Student: What is the target, and how does the starting antibody Fv sit on it?

Target, a bacterial DUF2283 domain-containing protein: MKSVLLGVRGLDFPGGDGRRVEGTQLFLAYPSEGVIGQESCKVFVQPNSCPSNIQDYIGAEIDVAYNNKGKVIGIEL

Starting design: VH: QVQLQQSGPGLVKPSQTLSLTCGISGDSINSGLTKWNWLRQSPSRGLEWLGRTRGWPIRINDYAVSMKSRITINPDTSRNQFSLQLNSVTPEDTAVYYCARVAIRTRPGSTKLTMVWGRGTLVTVSS VL: QSVLTQPPSASGTPGQRVTISCSGSSSNIGFFSVNWYQQVPGKPPKLLIYYDNKRASGVSDRFSGSKSGTSASLAISGLQSEDEADYYCEASDFSSGSEVFGGGTKLTVL

Predicted structure:
């Protein structure tokens, strides 16, 4: 799904059981039926699915792939 | 070829506003996947990033956390330039100020990054 | 104090290999690409390496970059007198929302 990348936030904190929560939040905007302007959301991306230069594309359109459970499985720049 | 021309005063009094301009030739300030940065360099703090304005498709400004309360970066599409305003300066703002263009170009199997720097402007903050 | 840590100086003799380290954290080098710059006195910085290990246009293949974990390294092989300069590392940092630099390394060619 094509979306405009509005922002990027890194997450890196200890989980409840000693496993670290690591990854990247993306802040996205996209046209949506019934929305004047654009709808927005934030999505979580696993470290192995997020390009290390993603911050260069803030303000640009990117292509985000989701599985049937709504989880991000890929990013095309 | 892209060139950047810096202009602005070299001497600013404490508590006043530092204003610099970076003119652009050989490119548009609205060019896609392009970032227009201001930086500075001093012996005491070294090289510091101050902020940027981004080109098309969506203009987003980013500012260094240390500067957010005092800094403004303004694009000027009609003059093809971008400016730096730094309010309430002190002698600690004395530095060489640079503007810089960072651009990326994506091709299948390859992404290339290029930079162009202005020549620098020494700004002294003194009574 | 710089956010990224570099040794303040390095040295080598002509023809040798020199490395310059850059130490960061999980909020910068651990997440984002590293750039390297060369600066000759009186001139603006010049991009040498971007995206950790890619050489900028016109940069000699004697320069190479690498990254492991939260640390990066610039290597200069076949050291020449014109390599005497200041070298800076840089990365984006998500904790401050800024670009952050190392303090610089002054390279002396003996």
């Amino acid at each position: 799904m094509k979306s405009v990348l509005l922002g990027v936030r890194g997450l890196d904190f200890p989980g409840g059981d000693g496993r670290r929560v690591e990854g990247t939040q993306l802040f996205l905007a996209y046209p949506s039926e019934g929305v004047i302007g654009q709808e927005s959301c934030k999505v979580f991306v696993q470290p192995n699915s997020c390009p290390s230069n993603i911050q260069d594309y803030i303000g640009a359109e990117i292509d985000v792939a989701y599985n049937n459970k709504g989880k991000v499985i890929g990013i095309e720049l | 070829q892209v060139q950047l021309q810096q202009s602005g005063p070299g001497l600013v009094k404490p508590s006043q506003t530092l204003s610099l301009t970076c003119g652009i030739s050989g490119d548009s300030i609205n060019s896609g996947l392009t970032k227009w940065n201001w930086l500075r360099q001093s012996p005491s703090r070294g090289l510091e990033w101050l902020g940027r304005t981004r080109g098309w498709p969506i203009r987003i400004n980013d500012y260094a956390v240390s500067m957010k309360s005092r800094i403004t970066i303004n694009p000027d599409t009609s003059r093809n330039q971008f400016s730096l305003q730094l309010n309430s300066v002190t002698p600690e703002d004395t530095a060489v100020y640079y503007c810089a263009r960072v651009a990326i170009r994506t091709r299948p199997g390859s992404t290339k990054l290029t930079m162009v720097w202005g020549r620098g402007t020494l700004v002294t903050v003194s009574s | 104090q710089s956010v990224l840590t570099q040794p303040p100086s390095a040295s080598g003799t002509p023809g040798q290999r020199v490395t310059i380290s850059c130490s960061g954290s999980s909020s910068n080098i651990g997440f984002f690409s590293v750039n390297w710059y060369q600066q000759v006195p009186g001139k603006p910085p010049k991009l040498l390496i971007y995206y950790d290990n890619k050489r900028a246009s016109g940069v000699s293949d004697r320069f190479s970059g690498s990254k492991s974990g939260t640390s990066a390294s610039l290597a200069i092989s076949g050291l020449q007198s014109e390599d005497e300069a200041d070298y800076y590392c840089e990365a984006s940092d998500f904790s401050s929302g800024s670009e952050v630099f190392g303090g610089g390394t002054k390279l002396t060619v003996l």

Tutor: Every structure and binding effect here is computed, not measured. Numbering runs sequentially along each chain. The heavy chain covers target Asp56 and Tyr57, at the end of a helix, and the stretch from Ile58 to Ala60. The light chain meets target Ser52, Asn53, Gln55 and Asp56 and reaches across to Gly10 and Gly23. Each step is compared with the reference, the best design so far.

Student: Do heavy-chain p.Ile58Ala and p.Leu113Lys make a stronger or weaker binder?

Tutor: A weaker one, by prediction, so the reference stands. Heavy-chain Ile58, in CDR-H2, packs against target Val4 and Gly59 and forms a backbone hydrogen bond with Gly59, while Leu113 only grazes target Asp56. The variant cannot be placed reliably. Lost hydrophobic bulk is a plausible cause, but either mutation could be responsible.

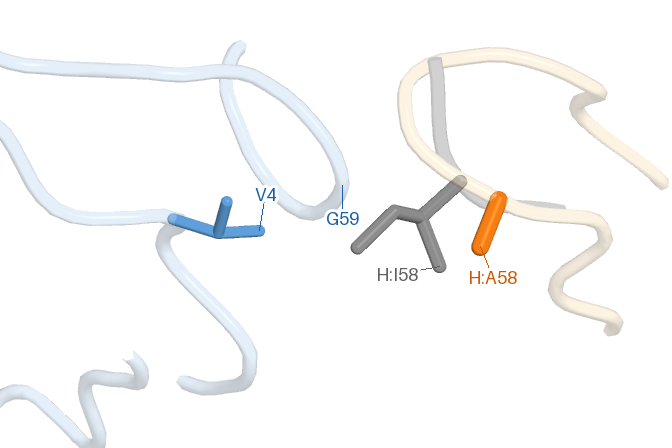
Heavy-chain p.Ile58Ala laid onto the earlier pose near target Val4 and Gly59, with the old side chain gray, the new one orange and target residues blue. Here and below, any dashes link polar atoms that lie close in one sampled model; some don't hold up in repeat predictions, and the text doesn't count them.

Student: Do heavy-chain p.Ile104Asn and light-chain p.Ser92Leu give better affinity?

Tutor: No, predicted affinity is poorer, and neither is kept. Heavy-chain Ile104, in CDR-H3, lies against target Asp56 and Tyr57, and light-chain Ser92 hydrogen-bonds to target Gln55. Again no dependable pose emerges. Asparagine may suit the tyrosine ring poorly, and leucine lacks serine's hydroxyl.

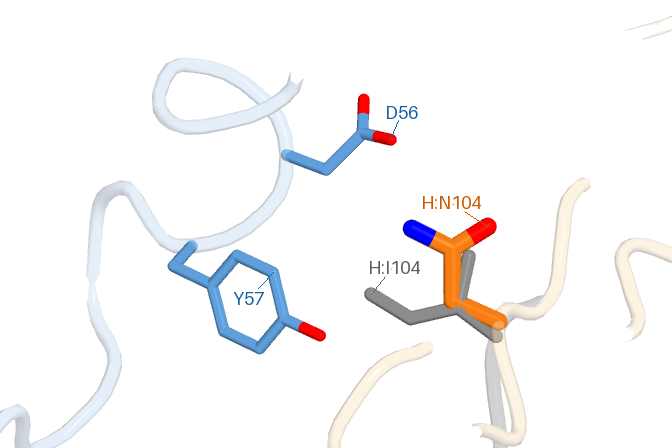
Heavy-chain p.Ile104Asn laid onto the earlier pose beside target Asp56 and Tyr57.

Student: Does light-chain p.Phe31His make the association less stable?

Tutor: No, it is predicted to become more stable, and this is the new reference. In CDR-L1, phenylalanine rests on target Gly10 and Gly23. Histidine keeps the Gly23 contact and hydrogen-bonds to target Thr24. This spot seems to favor a flat ring that also carries a polar group.

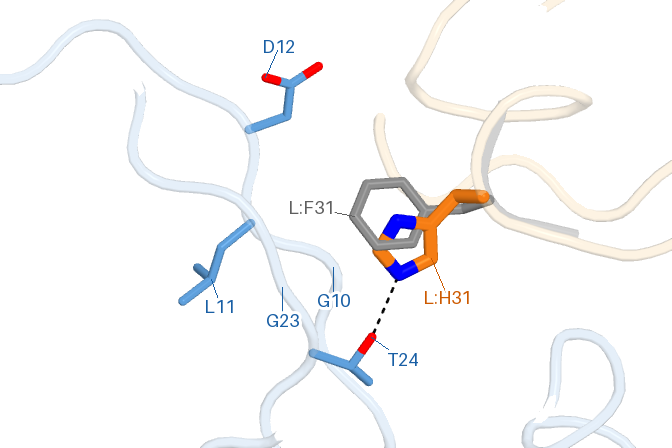
Light-chain p.Phe31His with target Gly10, Leu11, Asp12, Gly23 and Thr24.

Student: How do light-chain p.Ser33Thr and p.Ser92Phe affect binding strength?

Tutor: Predicted strength is essentially unaffected, so the reference stays. Thr33 retains the backbone bond to target Ser52 and adds packing on Ser52 and Asn53. Phe92 gives up the hydrogen bond to target Gln55 and hardly reaches it. Gains and losses may cancel, and the Gln55 bond appears dispensable here.

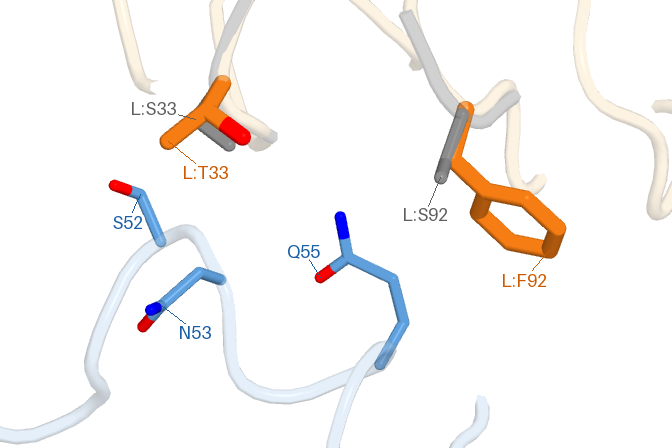
Light-chain p.Ser33Thr and p.Ser92Phe with target Ser52, Asn53 and Gln55.

Student: Do heavy-chain p.Pro57Leu and p.Thr106Arg make it stick better?

Tutor: Yes, modelled binding improves, and both enter the reference. Pro57 sits on target Gly59 and Ala60, whereas leucine bonds backbone to backbone with Gly59 and packs on Glu61. Unlike proline, it has an amide hydrogen to donate. Thr106 hydrogen-bonds to target Tyr57, while the longer arginine lies along Tyr57 and Leu77 and bonds to the Glu61 backbone. Either could supply the gain.

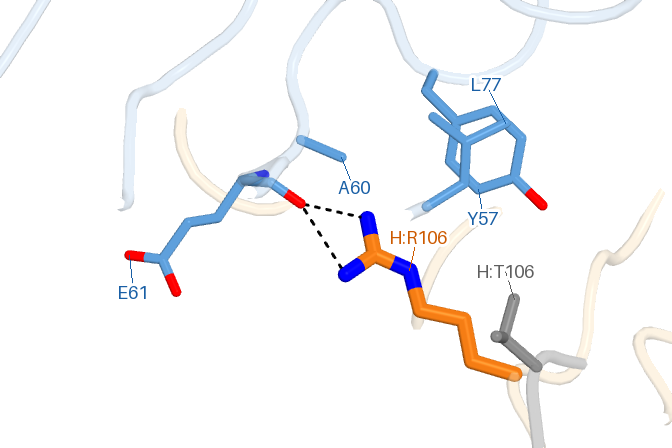
Heavy-chain p.Thr106Arg with target Tyr57, Ala60, Glu61 and Leu77.

Student: After light-chain p.Ser26Asp, how well does it bind?

Tutor: Less well than before, the prediction says, so serine stays. In the reference, this CDR-L1 serine hydrogen-bonds to target Asp12. Aspartate replaces that bond with two neighboring negative charges, which probably repel.

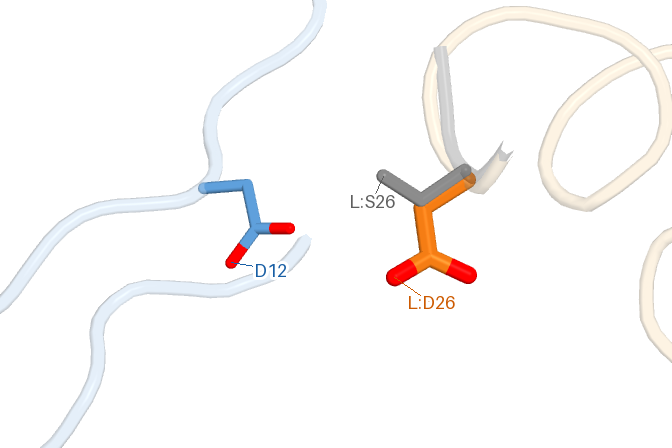
Light-chain p.Ser26Asp beside target Asp12.

Student: Is the variant with light-chain p.His31Ser and p.Phe32Gln stronger or weaker?

Tutor: It is predicted to be weaker and is set aside. Ser31 loses histidine's hold on target Gly23 and Thr24. Phe32 packs on target Val8 and Gln55, but glutamine only brushes Ser52 and Gln55. Removing both rings probably leaves this surface poorly covered, despite new hydrogen bonds elsewhere.

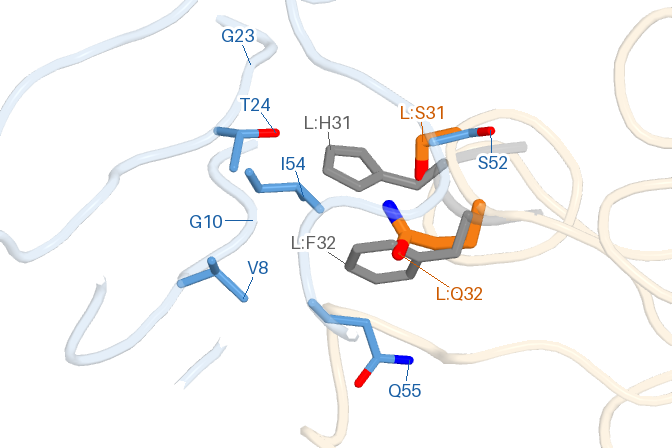
Light-chain p.Phe32Gln and p.His31Ser with target Val8, Gly10, Gly23, Thr24, Ser52, Ile54 and Gln55.

Student: Is affinity better with light-chain p.Tyr51Arg and p.Phe94Ser?

Tutor: No, computed affinity is poorer, and the reference holds. In CDR-L2, Arg51 still packs on target Asn53 but lacks tyrosine's hydrogen bond to it. In CDR-L3, Ser94 swaps ring packing on target Gly10 for a bond to its backbone. Light-chain His31 also shifts its contacts, losing target Thr24. Any of these losses could matter.

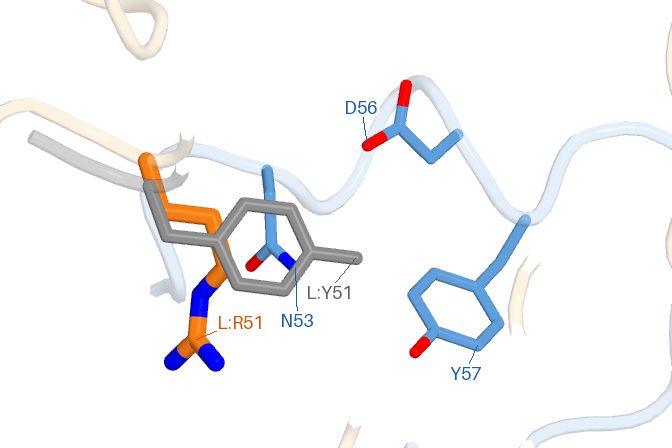
Light-chain p.Tyr51Arg with target Asn53, Asp56 and Tyr57.

Student: Do heavy-chain p.Lys35Gln and p.Trp56Tyr destabilize the complex?

Tutor: No, the modelled association becomes more stable, and both are carried forward. Lys35's salt bridge to target Asp56 becomes a neutral hydrogen bond from glutamine. Trp56 scarcely meets target Gly59, while tyrosine forms a backbone bond with it and packs on Ala60. The smaller ring may let the loop settle closer. The credit cannot be divided, but the salt bridge is evidently not essential.

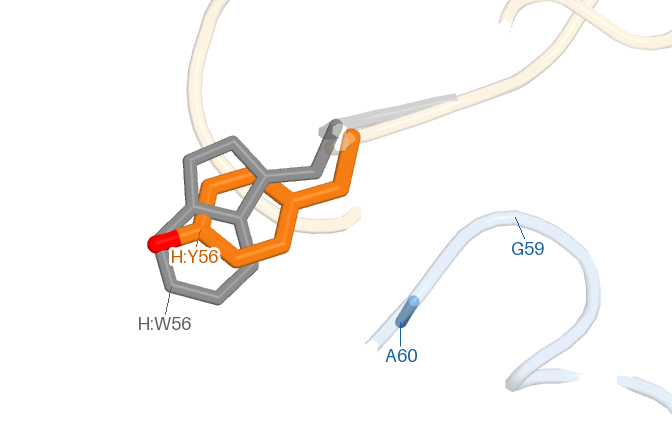
Heavy-chain p.Trp56Tyr with target Gly59 and Ala60.

Student: What is the impact of heavy-chain p.Ile104Thr with light-chain p.Tyr51Arg?

Tutor: Predicted binding strength decreases, so neither is adopted. Heavy-chain Thr104 keeps contact with target Tyr57 but loses Asp56. Light-chain Arg51 again drops the hydrogen bond to target Asn53. Arginine here has now appeared in two weaker variants, which is suggestive, though it is never tested alone.

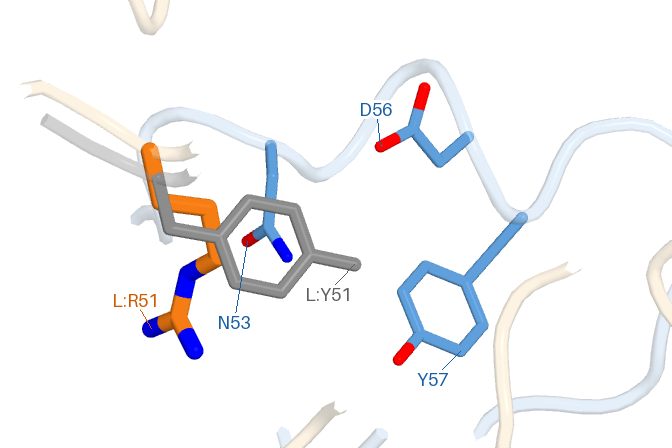
Light-chain p.Tyr51Arg with target Asn53, Asp56 and Tyr57.

Student: Does heavy-chain p.Thr111Pro help it stick?

Tutor: No, predicted binding stays roughly where it is, and so does the reference. This CDR-H3 threonine just skims target Tyr57, and proline skims Asn53 and Tyr57. With so little contact, there seems little to gain or lose.

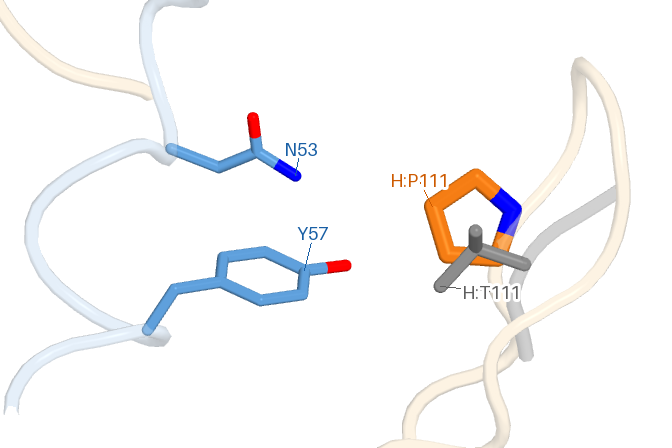
Heavy-chain p.Thr111Pro near target Asn53 and Tyr57.

Student: How well does it bind after heavy-chain p.Ile104Tyr and light-chain p.Phe94His?

Tutor: It is expected to bind far less well, and both are dropped. Heavy-chain Tyr104 gains a hydrogen bond to target Asp56 but stops packing on Tyr57. Light-chain His94 still rests on target Gly10, with a more polar ring. The lost Tyr57 packing may contribute, but the contacts do not clearly explain so large a fall.

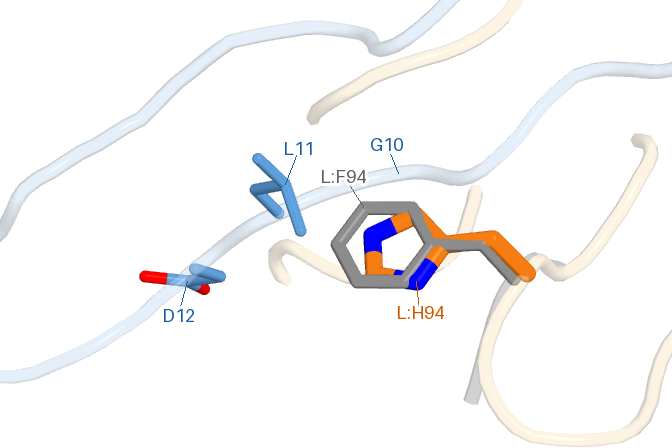
Light-chain p.Phe94His with target Gly10, Leu11 and Asp12.

Student: Is the heavy-chain p.Arg54His variant stronger or weaker?

Tutor: Weaker in the prediction, so arginine remains. From CDR-H2, it packs on target Ile58 and hydrogen-bonds to the Gln55 backbone. Histidine keeps the packing but bonds to the target's Ile58 backbone instead. Arginine's reach and positive charge probably suit the end of this helix better.

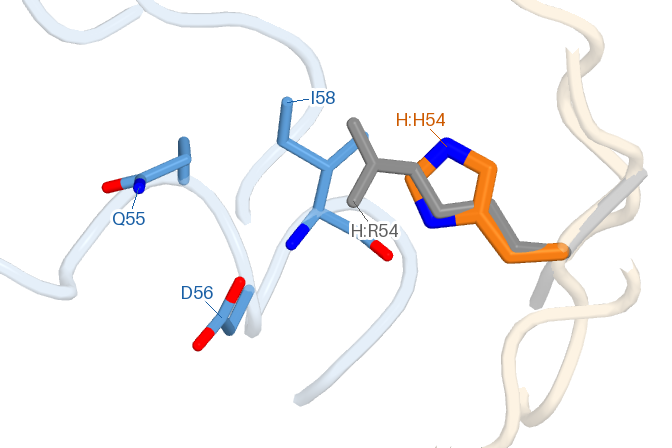
Heavy-chain p.Arg54His with target Gln55, Asp56 and Ile58.

Student: Do heavy-chain p.Leu33Val and light-chain p.Tyr51Trp improve affinity?

Tutor: Yes, predicted affinity is better, making this the reference. In CDR-H1, Leu33 packs on target Tyr57, while valine meets Ala60. Light-chain Trp51 keeps the packing on target Asn53 and trades tyrosine's hydrogen bond to it for one to Asp56. Indole offers a broad face and a donor suited to a carboxylate, though this step alone cannot separate the mutations.

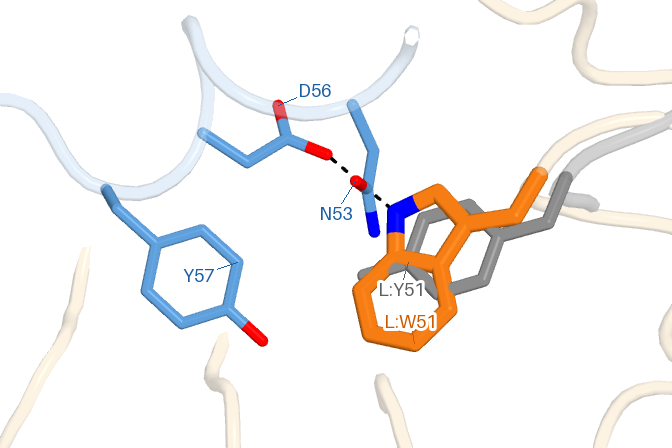
Light-chain p.Tyr51Trp with target Asn53, Asp56 and Tyr57.

Student: Do heavy-chain p.Arg106Thr and light-chain p.His31Phe make the association less stable?

Tutor: Yes, far less stable by prediction, and the reference is unchanged. Both restore starting residues. Heavy-chain Thr106 makes no lasting contact, giving up target Tyr57 and the Glu61 backbone. Light-chain Phe31 regains target Gly10 but loses the Thr24 bond. That fits the earlier gains at these positions, without showing each one's share.

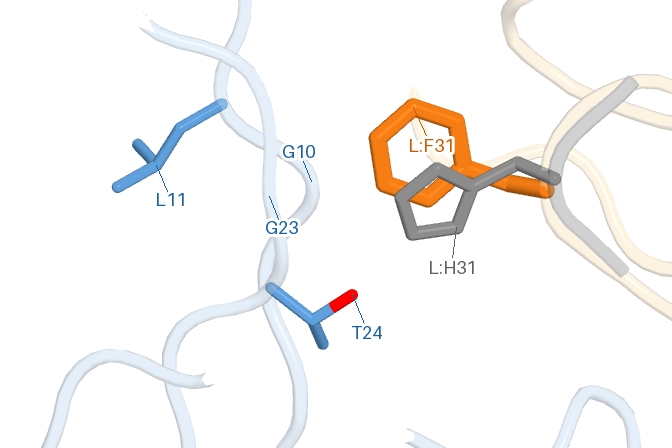
Light-chain p.His31Phe with target Gly10, Leu11, Gly23 and Thr24.

Student: What does heavy-chain p.Val33Leu do to binding strength?

Tutor: Predicted strength is about the same, so valine stays. Leucine keeps target Ala60 and adds Tyr57, while heavy-chain Ile58 loses its packing on target Leu6. Since this reversal makes little difference, light-chain Trp51 probably supplied the gain when it arrived with valine.

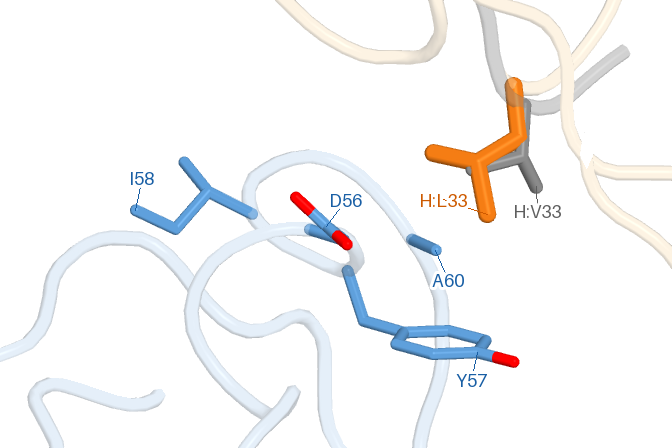
Heavy-chain p.Val33Leu with target Asp56, Tyr57, Ile58 and Ala60.

Student: Which design is best overall?

Tutor: The one with heavy-chain p.Leu33Val, p.Lys35Gln, p.Trp56Tyr, p.Pro57Leu and p.Thr106Arg, plus light-chain p.Phe31His and p.Tyr51Trp. It is predicted to bind far better than the start, with a confidently modelled interface.

Final design: VH: QVQLQQSGPGLVKPSQTLSLTCGISGDSINSGVTQWNWLRQSPSRGLEWLGRTRGYLIRINDYAVSMKSRITINPDTSRNQFSLQLNSVTPEDTAVYYCARVAIRRRPGSTKLTMVWGRGTLVTVSS VL: QSVLTQPPSASGTPGQRVTISCSGSSSNIGHFSVNWYQQVPGKPPKLLIYWDNKRASGVSDRFSGSKSGTSASLAISGLQSEDEADYYCEASDFSSGSEVFGGGTKLTVL

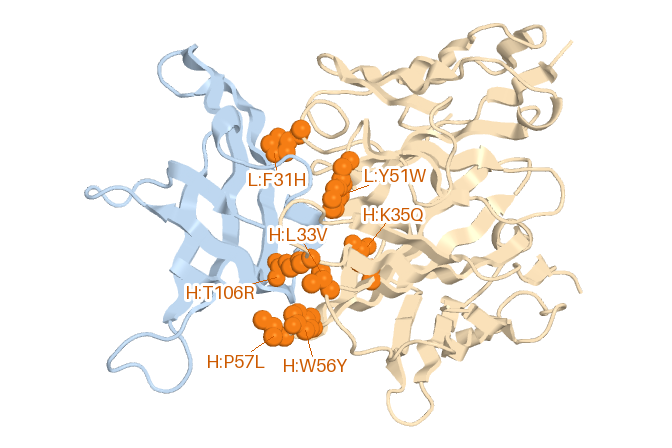
The whole final complex, target pale blue and binder pale orange, with side chains that differ from the start as orange spheres.

Student: So what does this target want from a binder?

Tutor: The predictions favor packing combined with well-placed hydrogen bonds. On the heavy chain, that means long arginines at 54 and 106 reaching the target backbone at Gln55 and Glu61, and Tyr56 and Leu57 lying along target Gly59 to Glu61. Hydrophobic Ile58 and Ile104 seem worth keeping against target Leu6 and Tyr57 respectively, although neither is changed alone. Heavy-chain 33 accepts valine or leucine, and 111 threonine or proline.

On the light chain, they favor rings that can hydrogen-bond: His31 toward target Thr24 and Trp51 toward target Asp56. Phe32 covers target Val8 and Gln55, Phe94 covers Gly10, and neutral Ser26 partners Asp12.

They disfavor a negative charge beside target Asp12 and histidine at heavy-chain 54. On the less certain evidence of paired mutations, they also disfavor arginine at light-chain 51 and trading the packing phenylalanines and isoleucines for smaller or more polar side chains.